# Side-chain swaps in a minibinder against a Frankia protein

The target is a Frankia protein containing a putative pyridoxamine 5'-phosphate oxidase domain: MQRREQTMSAERRRRIAMDAEQLSAFLDGSAEMVVAYVNADGWPVGALAGAERHGEEITVAFVDPSGAAAEVGVGDAVCCVAEEGASYDEIRGAIVRGEVTTVATAAGRHRWTVRERNISSFDFAALADPGPGGAG

The starting binder has 66 residues: SISRLIKLFLLMKIAEMFGKEVKDPKSPYADVSDEEIEEVYEEYKTNPEFKKAADRLSDIFEDFFN

This is the structural model for those sequences.
Amino acid sequence: MQRREQTMSAERRRRIAMDAEQLSAFLDGSAEMVVAYVNADGWPVGALAGAERHGEEITVAFVDPSGAAAEVGVGDAVCCVAEEGASYDEIRGAIVRGEVTTVATAAGRHRWTVRERNISSFDFAALADPGPGGAG
Amino acid sequence: SISRLIKLFLLMKIAEMFGKEVKDPKSPYADVSDEEIEEVYEEYKTNPEFKKAADRLSDIFEDFFN
Repeated sequence: MQRREQTMSAERRRRIAMDAEQLSAFLDGSAEMVVAYVNADGWPVGALAGAERHGEEITVAFVDPSGAAAEVGVGDAVCCVAEEGASYDEIRGAIVRGEVTTVATAAGRHRWTVRERNISSFDFAALADPGPGGAG
Repeated sequence: SISRLIKLFLLMKIAEMFGKEVKDPKSPYADVSDEEIEEVYEEYKTNPEFKKAADRLSDIFEDFFN
């Protein structure tokens, strides 16, 4: 597998990305995210989590009755995805690649703090024909 | 709601994108019920706007994981 711009050009990514202020406000206001992690069986899975951002860290909280998330520890890579939208054509979101810095687990409830390492964002409204033509 | 269906789609998409088979055949969607899976599939089949959003998210997510 190759790391490159095969599925989406760097120019297209810049066009649909939120600017720094929009992104910061979006993430600061996101109370829920999908958190992706590698479970005890080595399989990447996701959980719906409550989220709170503070500085360059996001605290996620979720319930995992299976117990598979208990194997996630400090230093492990995780990915948090925030999204919102009033319609399917106006979804915007952010993909936060990060690393776990704290873990707290009680009664099947997990609370992780995630240090942000890399953030990609998108805003579908920018795809809705940002100029005349729309054909490309 | 729109956000709920999109979040469920994202949960399902993570499992698809890693492509590895679970050694135990139990579902990789730990917190997603069969009813929720069917709801997402039905919306994808019957709602062109959801399908378009889901396809766009798939492209972005695939780029993220490649």

The site lies mostly on target strands, where nonpolar Ala36, Leu48, Val81, Ile95 and Phe122 accompany acidic Glu32 and Glu83. Target loops add Trp43, Pro44 and Tyr88. The starting binder meets this surface mainly through helices 1 and 3. Every structure and outcome here is predicted, with no binding measurements involved.

Swaps are always in the binder, and each round builds on the running best.

## The helices and the N-terminal loop

What happens when p.Phe18Tyr in helix 1 joins p.Leu57Phe in helix 3?

Predicted binding is about the same, so the start remains the running best. Binder Tyr18 keeps target Pro44 and adds Trp43. The larger ring at binder position 57 keeps target Phe122, loses Phe124 and reaches Val81, Glu83, Ile91 and Gly93. The pose shifts and binder Asp63 loses its salt bridge to target Arg13, so gains and losses may cancel.

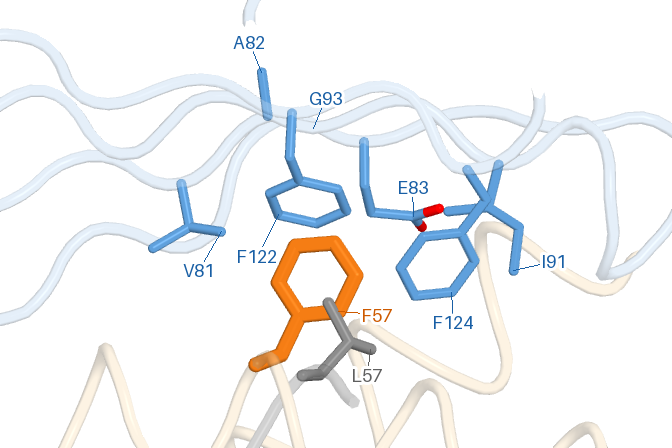
The p.Leu57Phe swap, old side chain gray and new orange, with target Val81, Ile91 and Phe122 in blue. Here and below, any dashes link polar atoms that lie close in one sampled model; the description keeps to bonds found in a majority of the models.

How does p.Asp63Tyr, in helix 3, fare?

It performs on a par in silico and is not kept. The aspartate's salt bridge to target Arg13 gives way to a hydrogen bond and packing, with added contact to target Met8 as the binder shifts. Negative charge appears replaceable here.

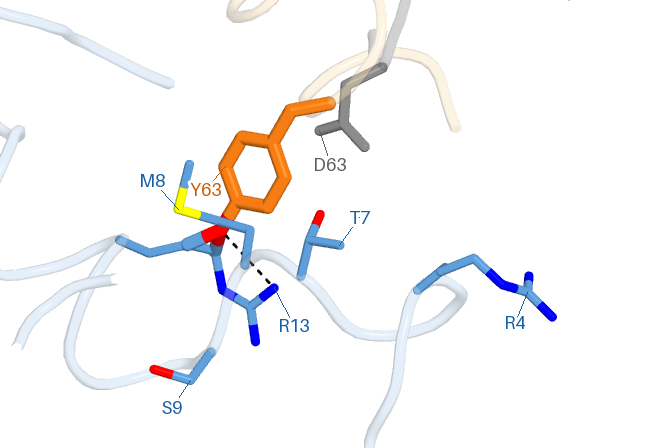
The p.Asp63Tyr swap beside target Met8 and Arg13.

What comes of p.Ile6Leu with p.Val22Gly?

Little change in affinity is expected, and neither is retained. In helix 1, leucine meets the same target Glu83, Tyr88 and Ile91 as its equally nonpolar isomer. Binder loop position 22 has no lasting target contact before or after.

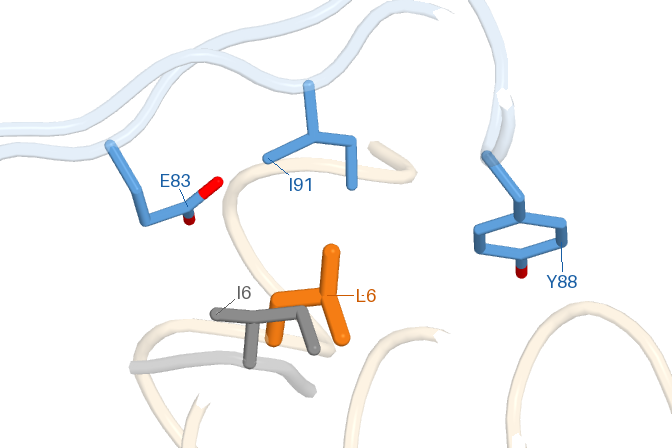
The p.Ile6Leu swap among target Glu83, Tyr88 and Ile91.

How do p.Ser3Thr and p.Phe50Arg compare with the running best?

The pair is predicted to bind worse and is dropped. Binder Ser3 hydrogen-bonds to target Glu83, while Phe50 in helix 3 rests against target Tyr88. Arginine may be a poor substitute for that aromatic pairing, but the variant cannot be placed reliably, leaving its contacts unknown.

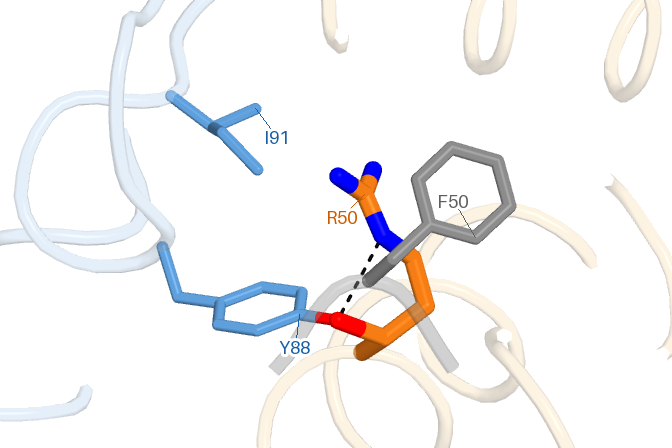
The p.Phe50Arg swap with target Tyr88 and Ile91.

What about p.Lys7Gly together with p.Lys20Leu?

This variant underperforms in silico and is set aside. Binder Lys7 forms salt bridges with target Glu32 and Glu83, and loop residue Lys20 lies against target Trp43. Glycine cannot pair with the acids and may loosen helix 1, although there is no dependable pose to show this.

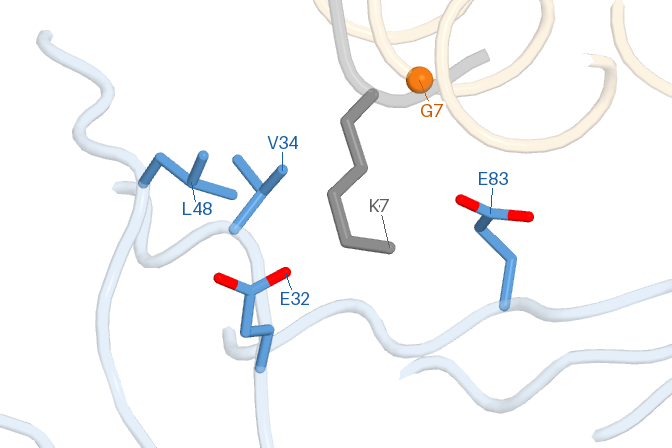
The p.Lys7Gly swap with target Glu32, Leu48 and Glu83.

What does combining p.Leu11His and p.Phe64Ser do?

It is expected to reduce affinity, so both are discarded. Binder Leu11 covers target Gly46 and Leu48, and binder Phe64 covers target Ile95 and Arg97. More polar side chains probably weaken packing on both helices, though the new arrangement is uncertain.

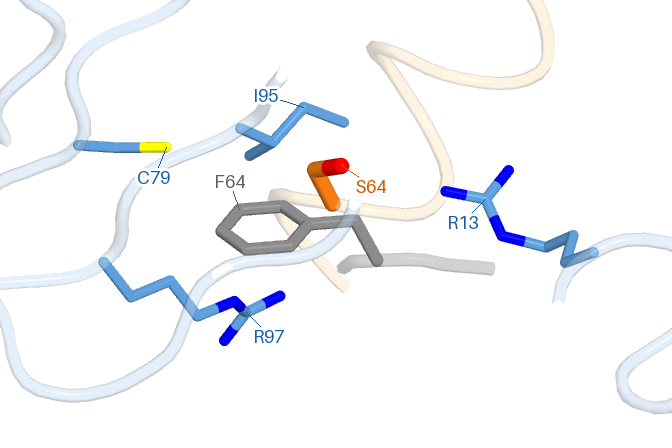
The p.Phe64Ser swap with target Cys79, Ile95 and Arg97.

Where does p.Ile2Val leave the design when paired with p.Phe50Arg?

The calculation disfavors the pair, and the running best stands. Binder Ile2 and Phe50 both lean on target Tyr88, with Ile2 also meeting Ser87. No trustworthy pose emerges. Arg50 recurs from another unfavorable round, which casts suspicion on it without isolating it.

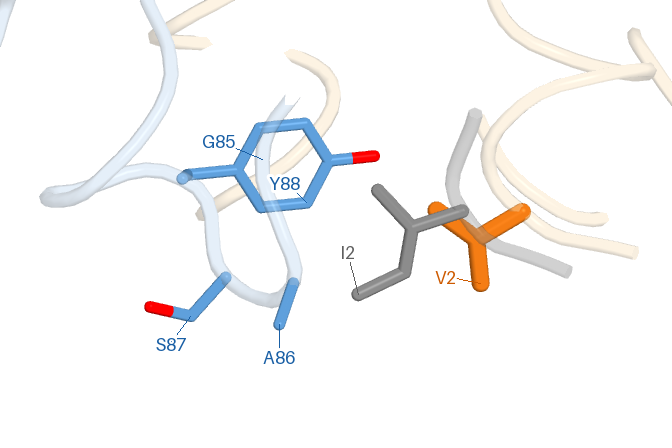
The p.Ile2Val swap beside target Ser87 and Tyr88.

And p.Phe50Ile with p.Asn66Asp?

Worse binding is predicted, and neither is adopted. The binder's terminal Asn66 has no steady partner, so losing the Phe50 ring beside target Tyr88 seems the likelier cause. Being nonpolar may not suffice there, though the variant's placement is unresolved.

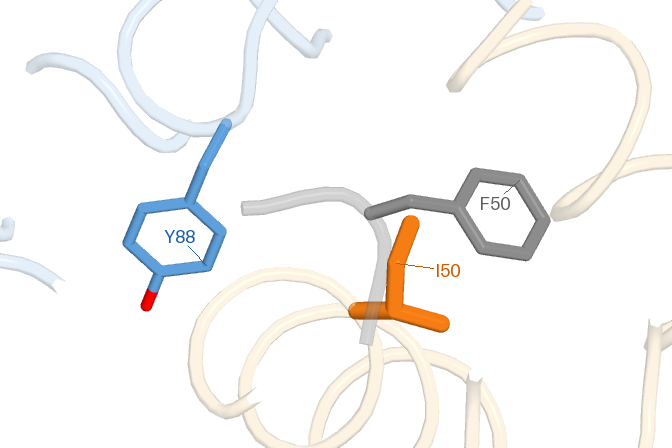
The p.Phe50Ile swap with target Tyr88.

What does p.Phe18Met do on its own?

It outperforms the start in silico and becomes the running best. Phenylalanine touches target loop residue Pro44, whereas methionine lies against strand residues Ala36 and Tyr37. A flexible, unbranched side chain may fit this surface more easily than a rigid ring.

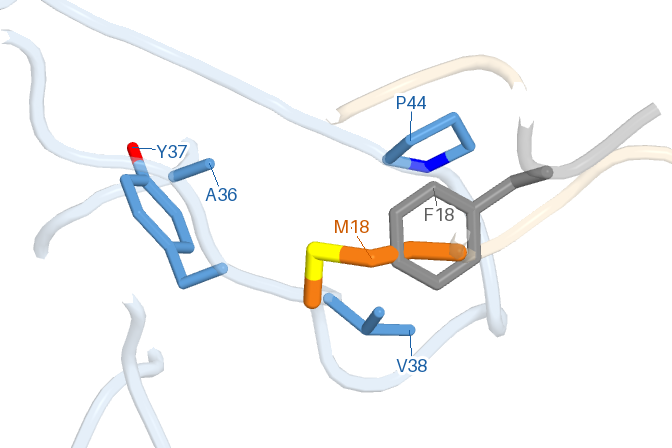
The p.Phe18Met swap near target Ala36, Tyr37 and Pro44.

With Met18 in place, how do p.Lys23Ala and p.Ala53Gly fare?

They are predicted to bind far worse and are not carried forward. Binder loop residue Lys23 makes no persistent contact, while Ala53 sits against target Tyr88. Glycine removes that methyl group and may destabilize helix 3, but the modelled complex is too uncertain to confirm this.

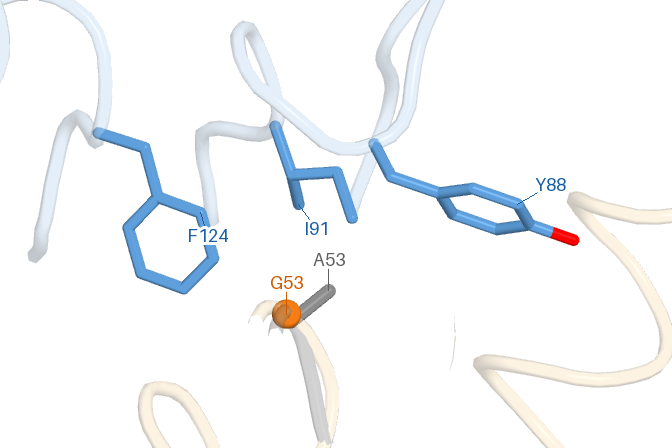
The p.Ala53Gly variant laid onto the earlier design's pose, with target Tyr88, Ile91 and Phe124.

What follows from p.Lys7Thr and p.Ala15Thr, both in helix 1?

A large drop in affinity is expected, so the running best is unchanged. Binder Lys7 forms a salt bridge with target Glu83, and Ala15 only grazes target Pro44. The new contacts cannot be read reliably, but threonine lacks lysine's reach and charge, and its branching may strain the helix.

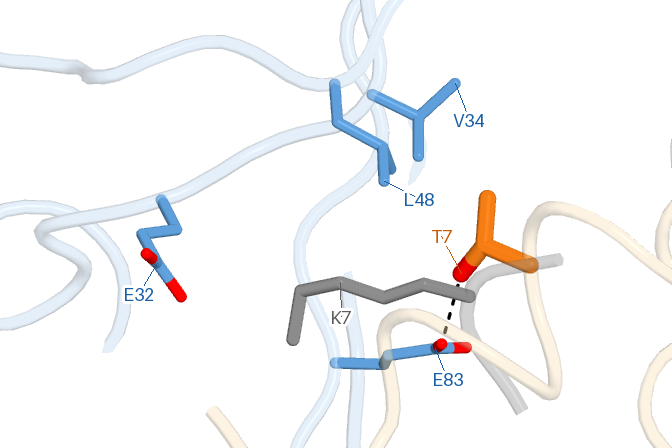
The p.Lys7Thr swap with target Glu32, Val34 and Glu83.

## The loop after helix 1 and the helical faces

What is the effect of the loop swaps p.Pro28Lys and p.Asp31Asn?

The calculation strongly favors them, and both join Met18 in the running best. The old residues only brush the target. Now binder Lys28 makes backbone-to-backbone hydrogen bonds with target Pro44 and Gly46. Binder Asn31 hydrogen-bonds to the backbone of target Leu48 and Val63 and packs against Ala47 and Val63.

Replacing proline frees a backbone NH, and asparagine offers a donor that aspartate lacks. Either could help the loop dock along the target strand, and this round does not separate them.

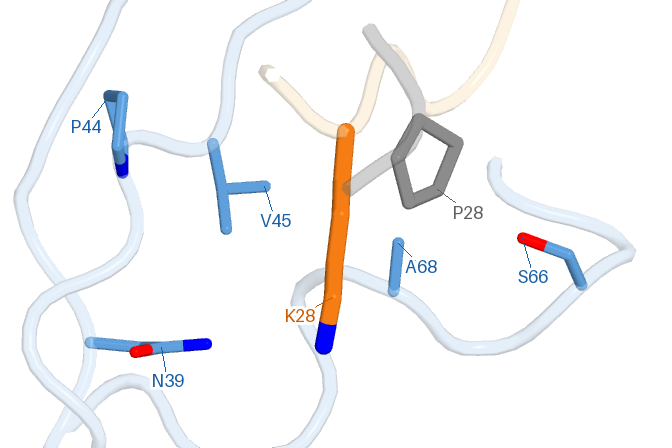
The p.Pro28Lys swap near target Pro44, Val45 and Ser66.

How does helix 1 respond to p.Leu11Lys and p.Met18Leu?

The design underperforms badly in silico, and both are dropped. Binder Leu11 nestles against target Val34, Gly46, Ala47 and Leu48, a nonpolar patch that charged lysine hardly touches. Binder Leu18 keeps target Ala36 but trades Tyr37, Val38 and Cys79 for Pro44. The pose also moves, and binder Lys7 loses its salt bridge to target Glu32. Either swap could be responsible.

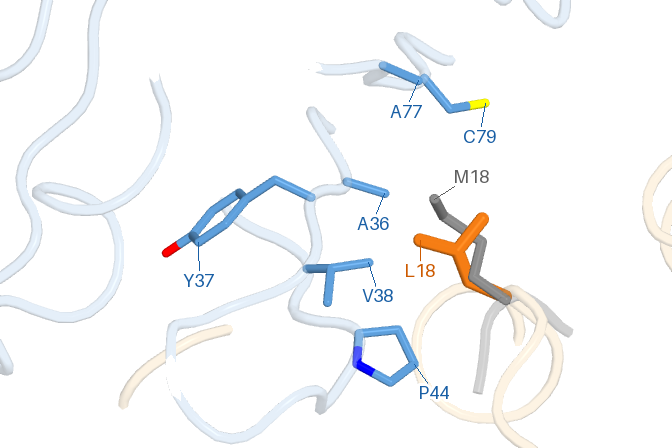
The p.Met18Leu swap among target Ala36, Tyr37, Pro44 and Cys79.

What do p.Ile2Trp and p.Ile60Leu bring?

Much worse binding is predicted, so neither stays. In helix 3, Leu60 retains target Ile16, Phe122 and Phe124. Bulky Trp2 exchanges target Tyr88 for Ala86, while binder Ile6 loses target Tyr88 and Ile91, and binder Lys7 its bridge to target Glu32. Despite some new contacts elsewhere, this suggests trouble near the N-terminus, without clearing Leu60.

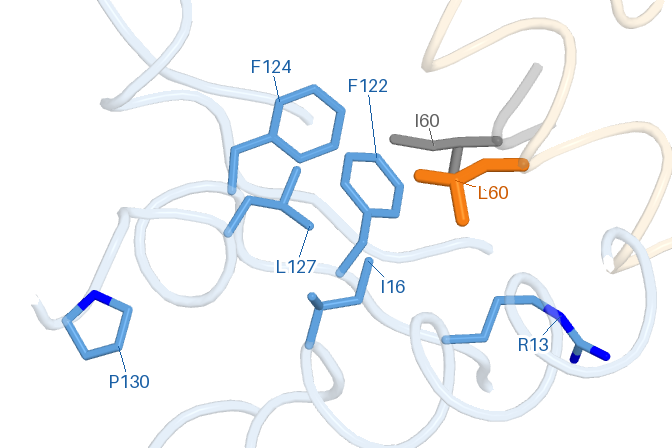
The p.Ile60Leu swap beside target Ile16, Phe122 and Phe124.

What results from p.Ile14Ala in helix 1 and p.Asp24Arg in the loop?

Together they are expected to enhance affinity, and both enter the running best. Binder Arg24 keeps aspartate's contact with target Trp43, adds Pro44 and hydrogen-bonds to the Asp41 backbone. Ala14 largely gives up packing against target Ala36 and Val81, while binder Leu10 gains Val81 and Met18 gains target Ala77. Arginine's reach may help, or alanine may let its neighbors settle closer.

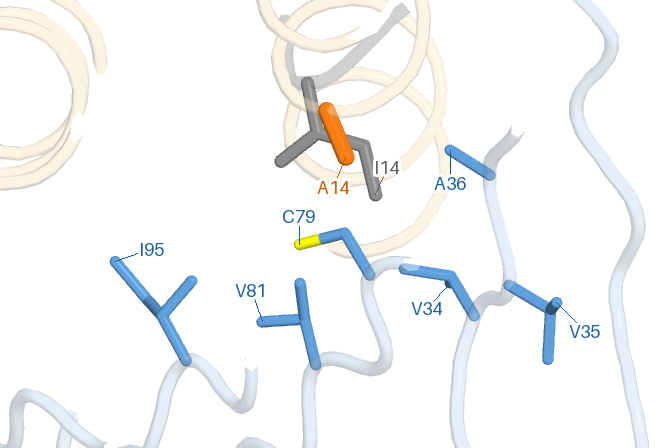
The p.Ile14Ala swap near target Ala36, Cys79 and Val81.

How does p.Ser1Tyr fare alongside p.Met18Phe?

The pair is heavily disfavored by the calculation and is not kept. Binder Ser1 skims target Gly85, and Tyr1 finds no stable partner. Phe18 retains all of methionine's target partners and adds Val38, so the contacts do not explain the loss. The result agrees with the earlier preference for methionine, though Tyr1 may contribute.

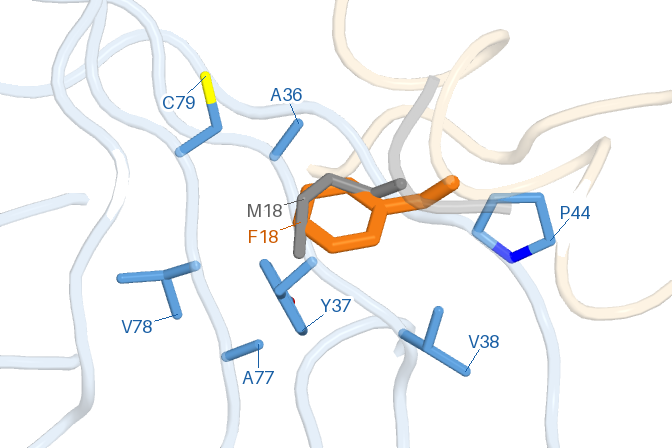
The p.Met18Phe swap among target Ala36, Tyr37, Val38 and Cys79.

## The interface as a whole

The overall best carries p.Ile14Ala, p.Phe18Met, p.Asp24Arg, p.Pro28Lys and p.Asp31Asn. Its interface is confidently modelled, and it is predicted to bind far better than the start.

Its sequence is: SISRLIKLFLLMKAAEMMGKEVKRPKSKYANVSDEEIEEVYEEYKTNPEFKKAADRLSDIFEDFFN

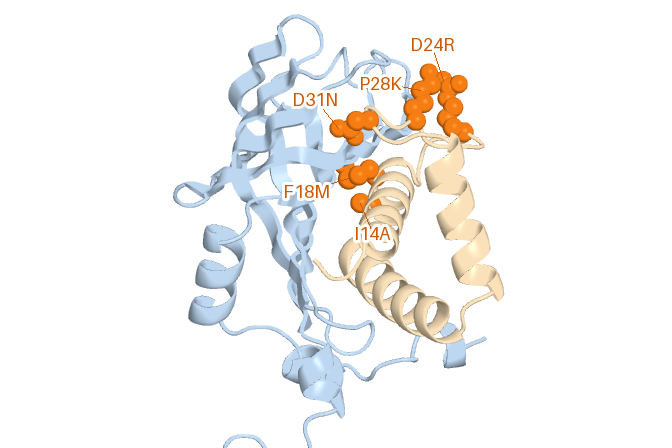
The final complex, target pale blue and binder pale orange, with side chains that differ from the start as orange spheres.

The predictions favor nonpolar side chains over the target's strands: binder Leu11 and flexible Met18 in helix 1, with Leu57, Ile60, Phe61 and Phe64 in helix 3. Binder Ile2, Ile6, aromatic Phe50 and small Ala53 surround target Tyr88, while Lys7 offers a long, positive side chain to target Glu32 and Glu83. They also favor a binder loop that hydrogen-bonds to the target's backbone through Arg24, Asn31 and the main chain at position 28.

Changes to avoid, judging by the predictions, include polar residues at binder positions 11 and 64, loss of Lys7 or the Phe50 ring, glycine in the contacting helices, tryptophan at position 2 and proline at 28. These lessons come from paired swaps, so they are less certain than the computed preference for methionine over phenylalanine at position 18.